The surface this nanobody covers on the peptide methionine sulfoxide reductase MsrB, from Bacteroidota, is built largely from loops, with some strand residues among them. It mixes aromatic and sulfur-containing side chains with charged arginines and aspartates.

Target sequence: MQKLILMSSVLLLVACSGNSQNKTSKKNAMSDTVKMINRTEEEWKKILTPEQYHVLREKGTDRPFTGKYYLNKEKGVYNCAACGNELFTSDMKFDSDCGWPSFDKEIEGGKIKKQVDRTYGMIRTEIICAKCGSHLGHLFDDGPTATGQRYCVNSTSVDFNKK

Starting nanobody: QVKLEESGGGLVQAGGSLRLSCAASGSIYHIRYMGWFRQAPGKEREFVADIMFDGNNKYYADSVKGRFTIYRDNYKNTVYLQMNSLKPEDTAVYYCNALSRENLKTYWGQGTQVTVSS

Modelled complex:
């Protein structure tokens, strides 16, 4: 528990140092060339519901325990609700008592970007859709499965597509 | 570490009122959500009401809307559930719940019994 908490804090601090993950020449150079969807916030407002806009674009958070995918056990794929990017599959999902859908890994291929979140006097790892930059939630190093990771994701940030 | 201490349960006649309290202590700096759930014998735990501290946003289960009111005391880190017009179907163990924004982990109290006699 202390090790996981320290790993999470150290990861965030390292990401903010001079040669952080955001500034590493190898990753940053490749990430800097990845195309993102260029859409204005007014265009996003026309596409997204007010609730979706608040969560995806304004970094809002669903109420815990009430999201429609919190207890979802159906087989399928979770896509970014803003742009359709494939983020997680149902077999990555695990039951969590944190009040939001939780996943222990992401679909491979750089689908999710991680960045430092310094809001509320905390250092946490924010996860965003790599394609459109929309807010998905946060990543923690306290996951119960072999990956040790917990992607804590707003239901409003994703659409579920049955297999 | 967060500890939740519930109080205010008891026996009351139908139509009566009770006020439940939940006091949070310990590492409470990042607690930004508190809520109430209940569990009747032989049933699953169900949502009753909650409050998100940012914006003071409150929400109620349909079965308690208009009868129950959740509110918090900013100075005491305490959340209350005022329960009016109680019915026998409100009989349950009531659990307080809190969520830390820092790690998105939840904490539960031990529960307090509410019994509504007809």

Numbering runs sequentially along each chain, without an antibody scheme. All structures and effects on binding here are computed, not measured.

At the start, the binder's CDR1 sets H30 against target M122 and Y33 against target P64 and F65. In CDR2, D50, M52 and Y59 gather around target R63. CDR3 spreads widest, with L104 resting on target W100, F140 and C152, and K105 pairing with target D142. Every substitution is in the binder, and each design builds on the running best, initially this starting sequence.

The H30N/Y33V design is predicted to bind far less tightly than the running best. It has no reliable placement on the target, so its new contacts are unknown. Valine lacks the broad ring that Y33 lays against target P64 and F65, and asparagine offers target M122 less surface than histidine does. Either loss could matter.

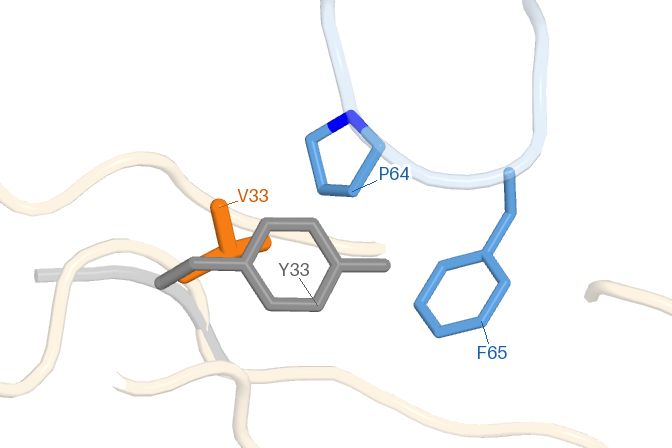
Y33V, laid onto the earlier design's pose near target P64 and F65, with the old side chain gray, the new one orange and target residues blue. The close-ups each come from a single predicted structure, whose polar contacts are dashed; the description keeps to bonds found in a majority of the models.

L99V/L104Y is likely a wash. V99 keeps leucine's contact with target W100 and adds P64. Y104 stays against target W100, F140 and C152, reaches H138 and hydrogen-bonds to R124. Elsewhere, binder W108 meets target F65 as binder Y33 and N97 leave it, and binder T106 leaves target C98. Gains and losses may cancel, and the starting sequence stays.

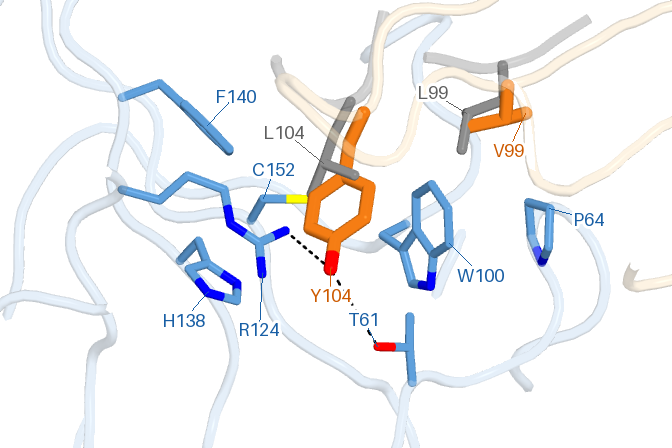
L99V/L104Y with target P64, W100, R124, H138, F140 and C152.

R101K/E102V makes predicted binding weaker. In the running best, R101 lies along target Y120 and M122 and forms a backbone hydrogen bond to target R124, while binder E102 also touches M122. Lysine preserves a positive charge, whereas valine replaces a flexible acid with a short, branched side chain. The modelled complex is too uncertain to show which change hurts.

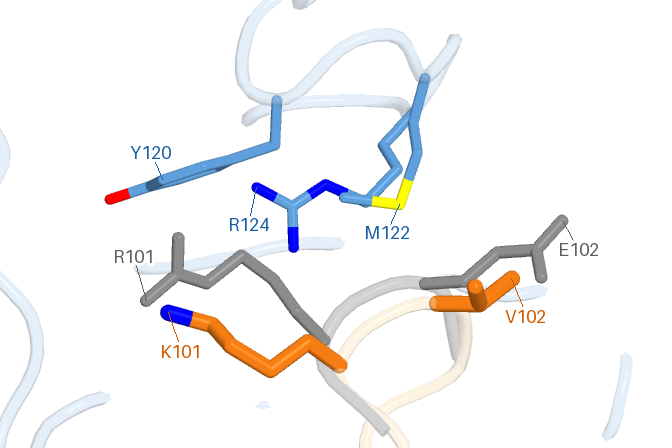
R101K/E102V beside target Y120, M122 and R124.

With L104M/T106S, binding is expected to stay level with the running best. Methionine, hydrophobic like leucine, covers the same target W100, F140 and C152. Serine gives up threonine's nonpolar contacts with target F65, D97 and C98, but hydrogen-bonds to the backbone of C98 as well as D97. Binder W108 gains contact with target F65 and a hydrogen bond to D97. The trade appears even, and the pair is not adopted.

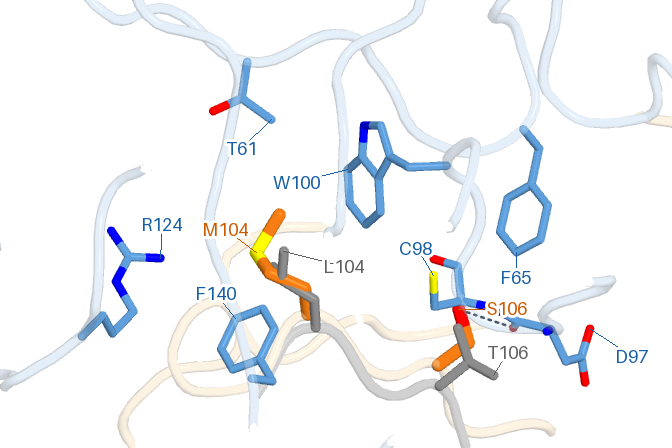
L104M/T106S among target F65, D97, C98, W100 and F140.

The modelled complex with N97R/E102R is less tight than that of the running best. Binder N97 ordinarily sits against target F65, and E102 against target M122. The arginines add bulk and make CDR3 considerably more positive, which may suit these nonpolar partners poorly, though there is no dependable structure to check this against.

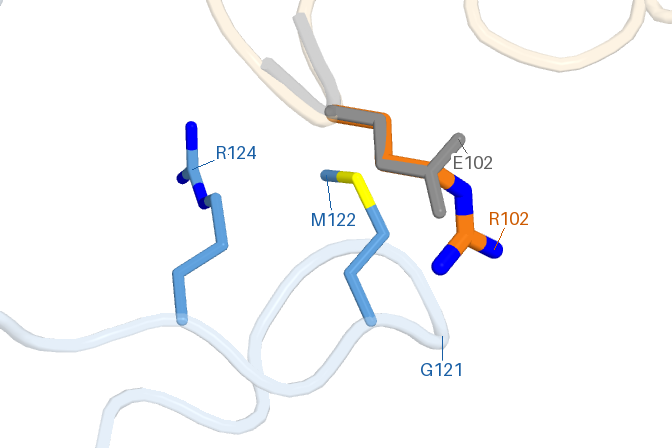
E102R near target G121, M122 and R124.

R101G/L104M is likely an improvement, and becomes the running best. Glycine surrenders arginine's contacts with target Y120 and M122 yet keeps the backbone hydrogen bond to R124, which needs no side chain on the binder. M104 rests on target W100 and F140, trading the C152 contact for a backbone hydrogen bond to R150. Binder R32, K105 and W108 now reach target Y120, C98 and F65, respectively, while Y33 slips off F65 and T106 off C98. Since L104M was earlier part of a neutral pair, glycine's flexibility may be helping the loop settle, but neither substitution is tested alone.

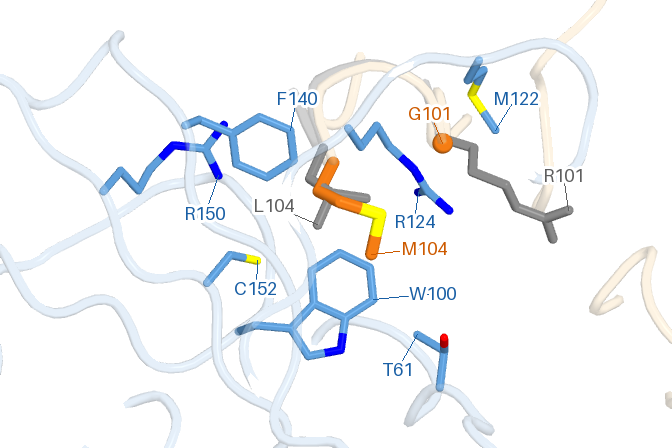
R101G/L104M with target W100, M122, R124, F140, R150 and C152.

L99I/K105R makes computed binding stronger, and both substitutions are carried forward. Where L99 touches only target W100, isoleucine, which branches closer to the backbone, spans P64, F65 and W100. R105 keeps the salt bridge to target D142, though not lysine's contacts with C98 and R150. Target F65 regains binder Y33 and loses W108. Fuller coverage of the hydrophobic patch is a plausible explanation, as is the good fit of arginine's guanidinium group to a carboxylate.

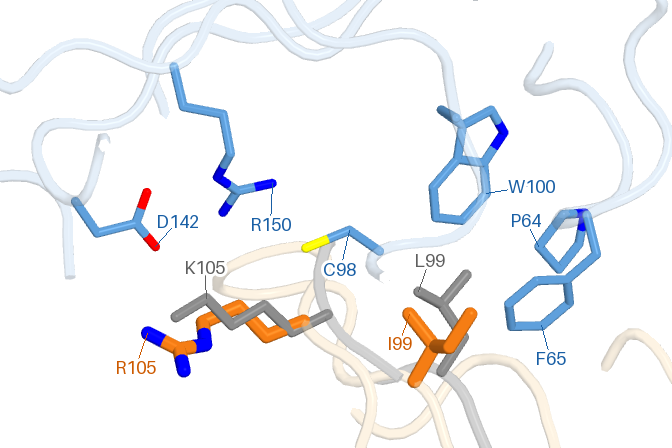
L99I/K105R with target P64, F65, C98, W100, D142 and R150.

With H30V/N97A, binding is expected to fall sharply relative to the running best. H30 lies against target G121 and M122, and binder N97 just grazes target F65; neither smaller replacement holds a lasting contact. Binder Y33 also parts from target F65, and M52 from target R63. Trimming these side chains seems to loosen the interface well beyond the substituted positions.

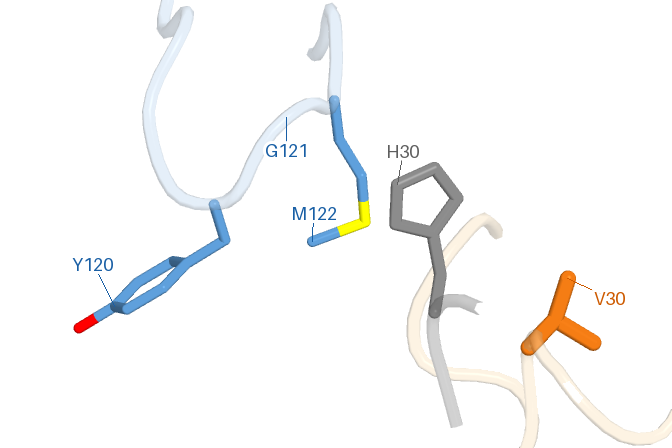
H30V beside target Y120, G121 and M122.

The D50N/M52Y design is predicted to bind less tightly than the running best. Asparagine has roughly aspartate's shape without its charge, and the salt bridge to target R63 dwindles to a glancing touch. Y52 still meets R63 but lacks methionine's contact with target P64. Binder Y33 leaves target F65, although T106 gains a hydrogen bond to the backbone of target C98. The missing charge pair is a reasonable suspect.

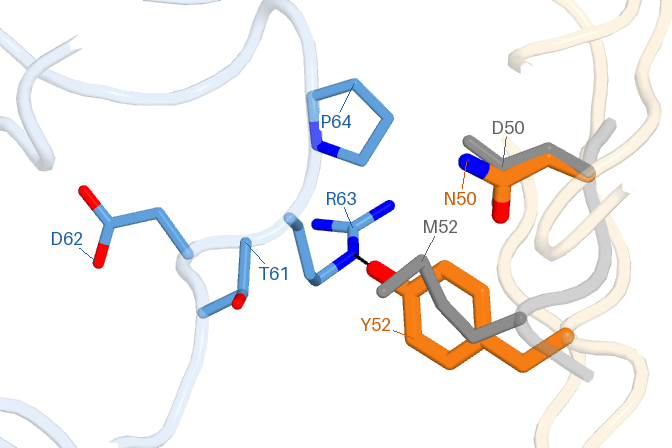
D50N/M52Y along target T61, D62, R63 and P64.

Y33L/D54S/N97Q is likely a major setback. No trustworthy binding arrangement emerges, so only the old contacts offer clues. Binder D54 and N97 merely brush target Y120 and F65, respectively, whereas Y33 leans on P64 and F65. Aromatic rings stack well against proline and phenylalanine, so losing the tyrosine may be the main cost, as it may have been with Y33V.

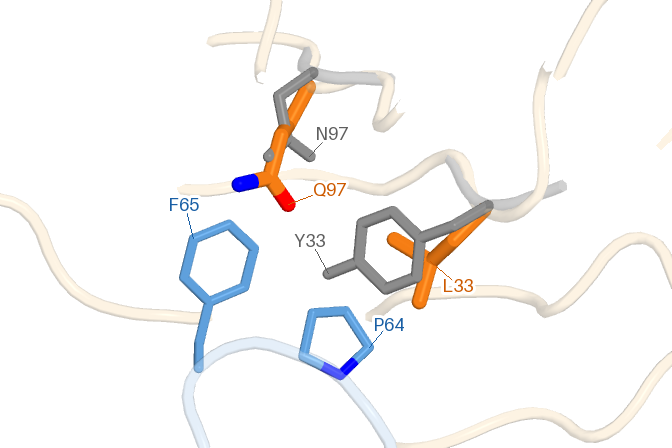
Y33L and N97Q, laid onto the earlier design's pose, near target P64 and F65.

R32H/I99P makes predicted binding much weaker. It replaces both the arginine that lies against target Y120 and the isoleucine that spans target P64, F65 and W100. Proline restricts the backbone and removes an amide hydrogen, so it could distort CDR3. That remains an inference, because this design cannot be placed with confidence.

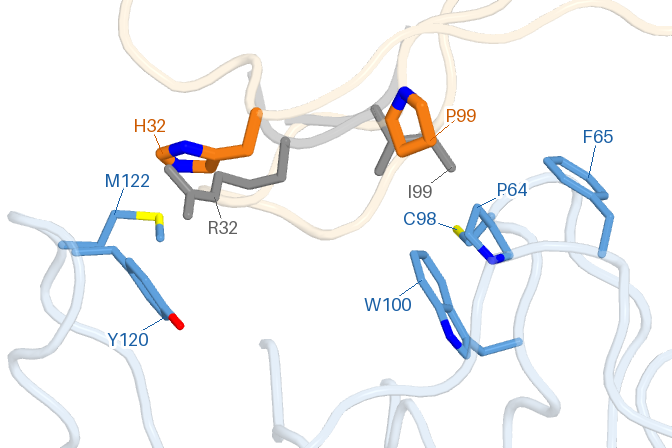
R32H/I99P with target P64, F65, W100, Y120 and M122.

With R32S/N56G/T106S, binding is expected to increase, and this design becomes the running best. S32 lets go of target Y120, and position 56 has no stable target contact before or after. S106 retains the hydrogen bond to the backbone of target D97 and touches C98 in place of F65. Binder N97 and W108 now settle against target F65, and R105 against C98. Removing threonine's methyl group may make room around F65, but T106S was earlier part of a neutral pair, so the other substitutions or the changed loop around it may matter too.

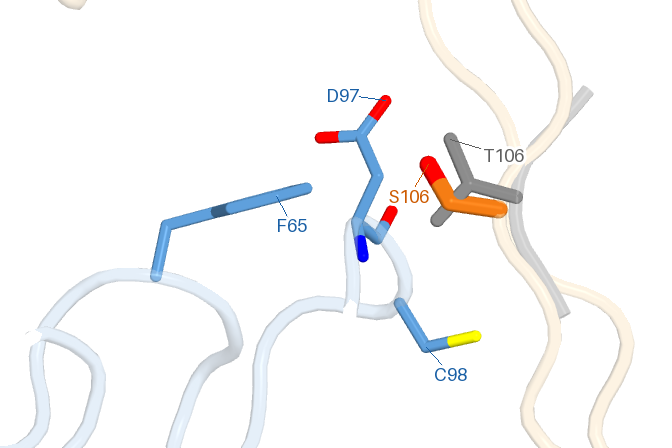
T106S beside target F65, D97 and C98.

The H30N/M104H complex is modelled as less tight than that of the running best. N30 still touches target M122. H104 keeps methionine's contacts with target W100, F140, C152 and R150, and adds H138 and a hydrogen bond to R124. Binder W108 loses its hydrogen bond to target D97, but otherwise the contacts do little to explain the result. Burying a polar histidine may cost more than its new interactions return.

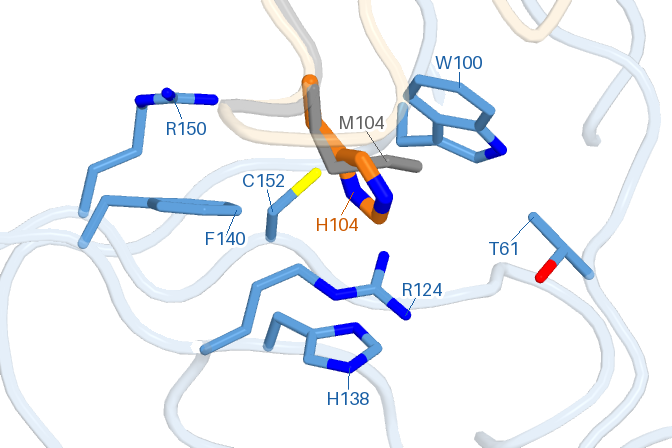
M104H among target W100, R124, H138, F140, R150 and C152.

D50T/E102W is likely a large step backward. W102 simply takes over glutamate's contact with target M122. T50, short and uncharged, loses the salt bridge to target R63; binder M52 also comes away from R63 and P64, and Y33 from target F65. Together with the D50N design, this suggests that the charge pair helps hold CDR2 in place.

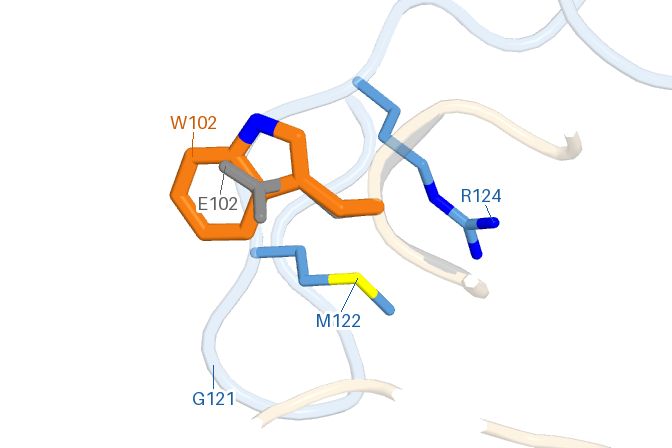
E102W near target G121, M122 and R124.

D50E/Y59R/R105N makes computed binding weaker. E50 preserves the salt bridge to target R63, but R59 puts a positive charge beside that arginine, where tyrosine had offered a ring. N105 hydrogen-bonds to target D142 and R150, removing the like-charge approach to R150 but giving up the D142 salt bridge and the C98 contact. Binder S106 gains a hydrogen bond to the backbone of target C98, and M52 leaves target P64. Poorer charge matching overall could account for the decline.

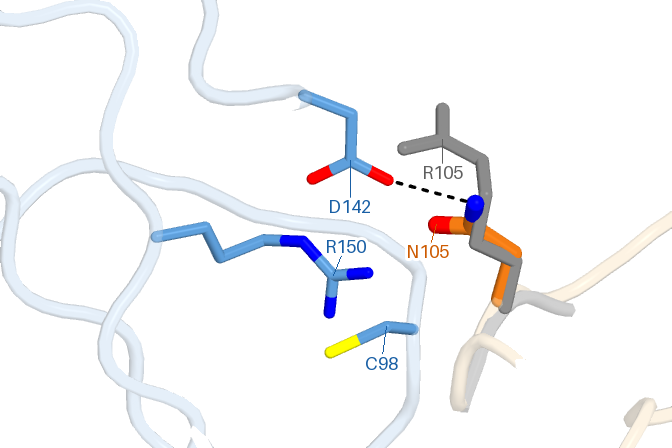
R105N with target C98, D142 and R150.

With M104L/R105G, binding is expected to drop far below the running best. Leucine still covers target W100, F140 and C152 but lacks the backbone hydrogen bond to R150, and glycine abandons target D142 and C98. The binder shifts on the surface, with M52 losing target P64 and W108 its hydrogen bond to target D97. Leucine and methionine performed similarly in an earlier comparison, which points toward R105G without proving it responsible.

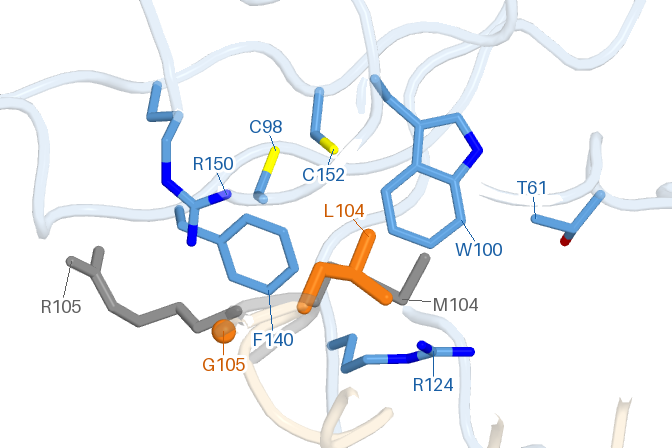
M104L/R105G with target C98, W100, F140, R150 and C152.

The Y33H/N103D design is predicted to bind less tightly than the running best. Histidine's smaller ring reaches target P64 but not F65, while D103 keeps asparagine's backbone hydrogen bond to target R150. Binder M52 loses target P64, and S106 its hydrogen bond to the backbone of target D97. Y33 has left F65 in earlier designs without a net penalty, so the wider loosening or the added charge may contribute.

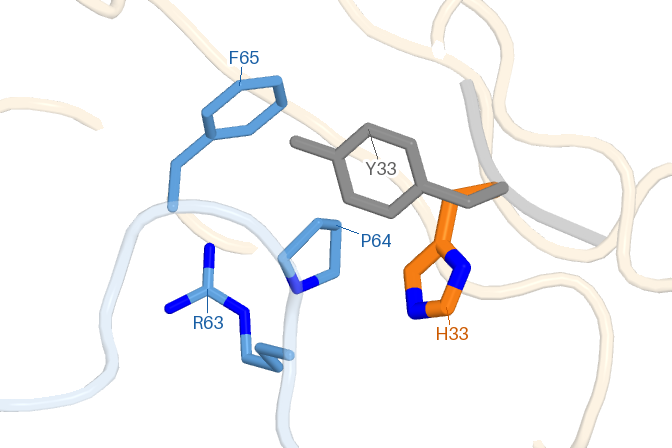
Y33H beside target R63, P64 and F65.

The best design overall is the one reached with R32S/N56G/T106S. It carries R32S/N56G/L99I/R101G/L104M/K105R/T106S relative to the starting nanobody and is predicted to bind far more tightly, with a confidently modelled interface.

Its sequence: QVKLEESGGGLVQAGGSLRLSCAASGSIYHISYMGWFRQAPGKEREFVADIMFDGGNKYYADSVKGRFTIYRDNYKNTVYLQMNSLKPEDTAVYYCNAISGENMRSYWGQGTQVTVSS

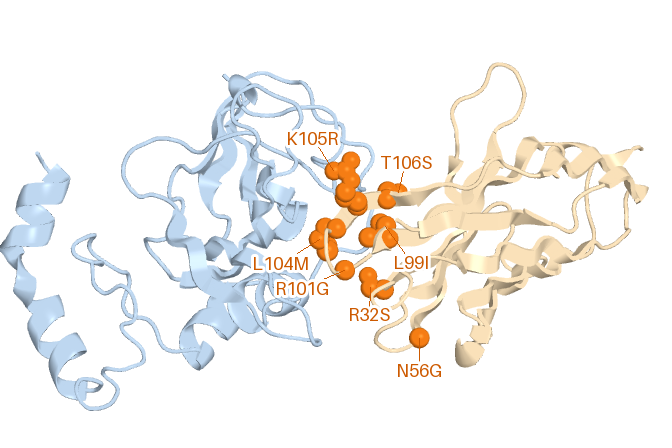
The whole final complex, with the target pale blue, the binder pale orange and the side chains that differ from the start as orange spheres.

The predictions favor a binder that covers this target's hydrophobic patches and matches the charges beside them, although substitutions made in groups leave each position's role an inference. Target P64, F65 and W100 are best served by tyrosine at binder position 33 and isoleucine at 99, supported by F37, N97 and W108. At 104, methionine suits target W100, F140 and C152, and leucine and tyrosine also appear tolerated. Binder H30 and E102 cover target M122.

For charge, the favored arrangement is an acid at binder position 50 facing target R63, flanked by M52 and Y59, and a long positive side chain at 105 facing target D142. Framework R45 adds a salt bridge to target D97. Small residues suffice at binder positions 101 and 106, where hydrogen bonds involving the backbone tie CDR3 to target R124 and D97, much as they tie positions 103 and 104 to target R150. The predictions disfavor designs that neutralize binder position 50 or 105, place a positive charge next to target R63, shrink Y33 or H30, replace N97 or E102, or put proline at 99 or histidine at 104.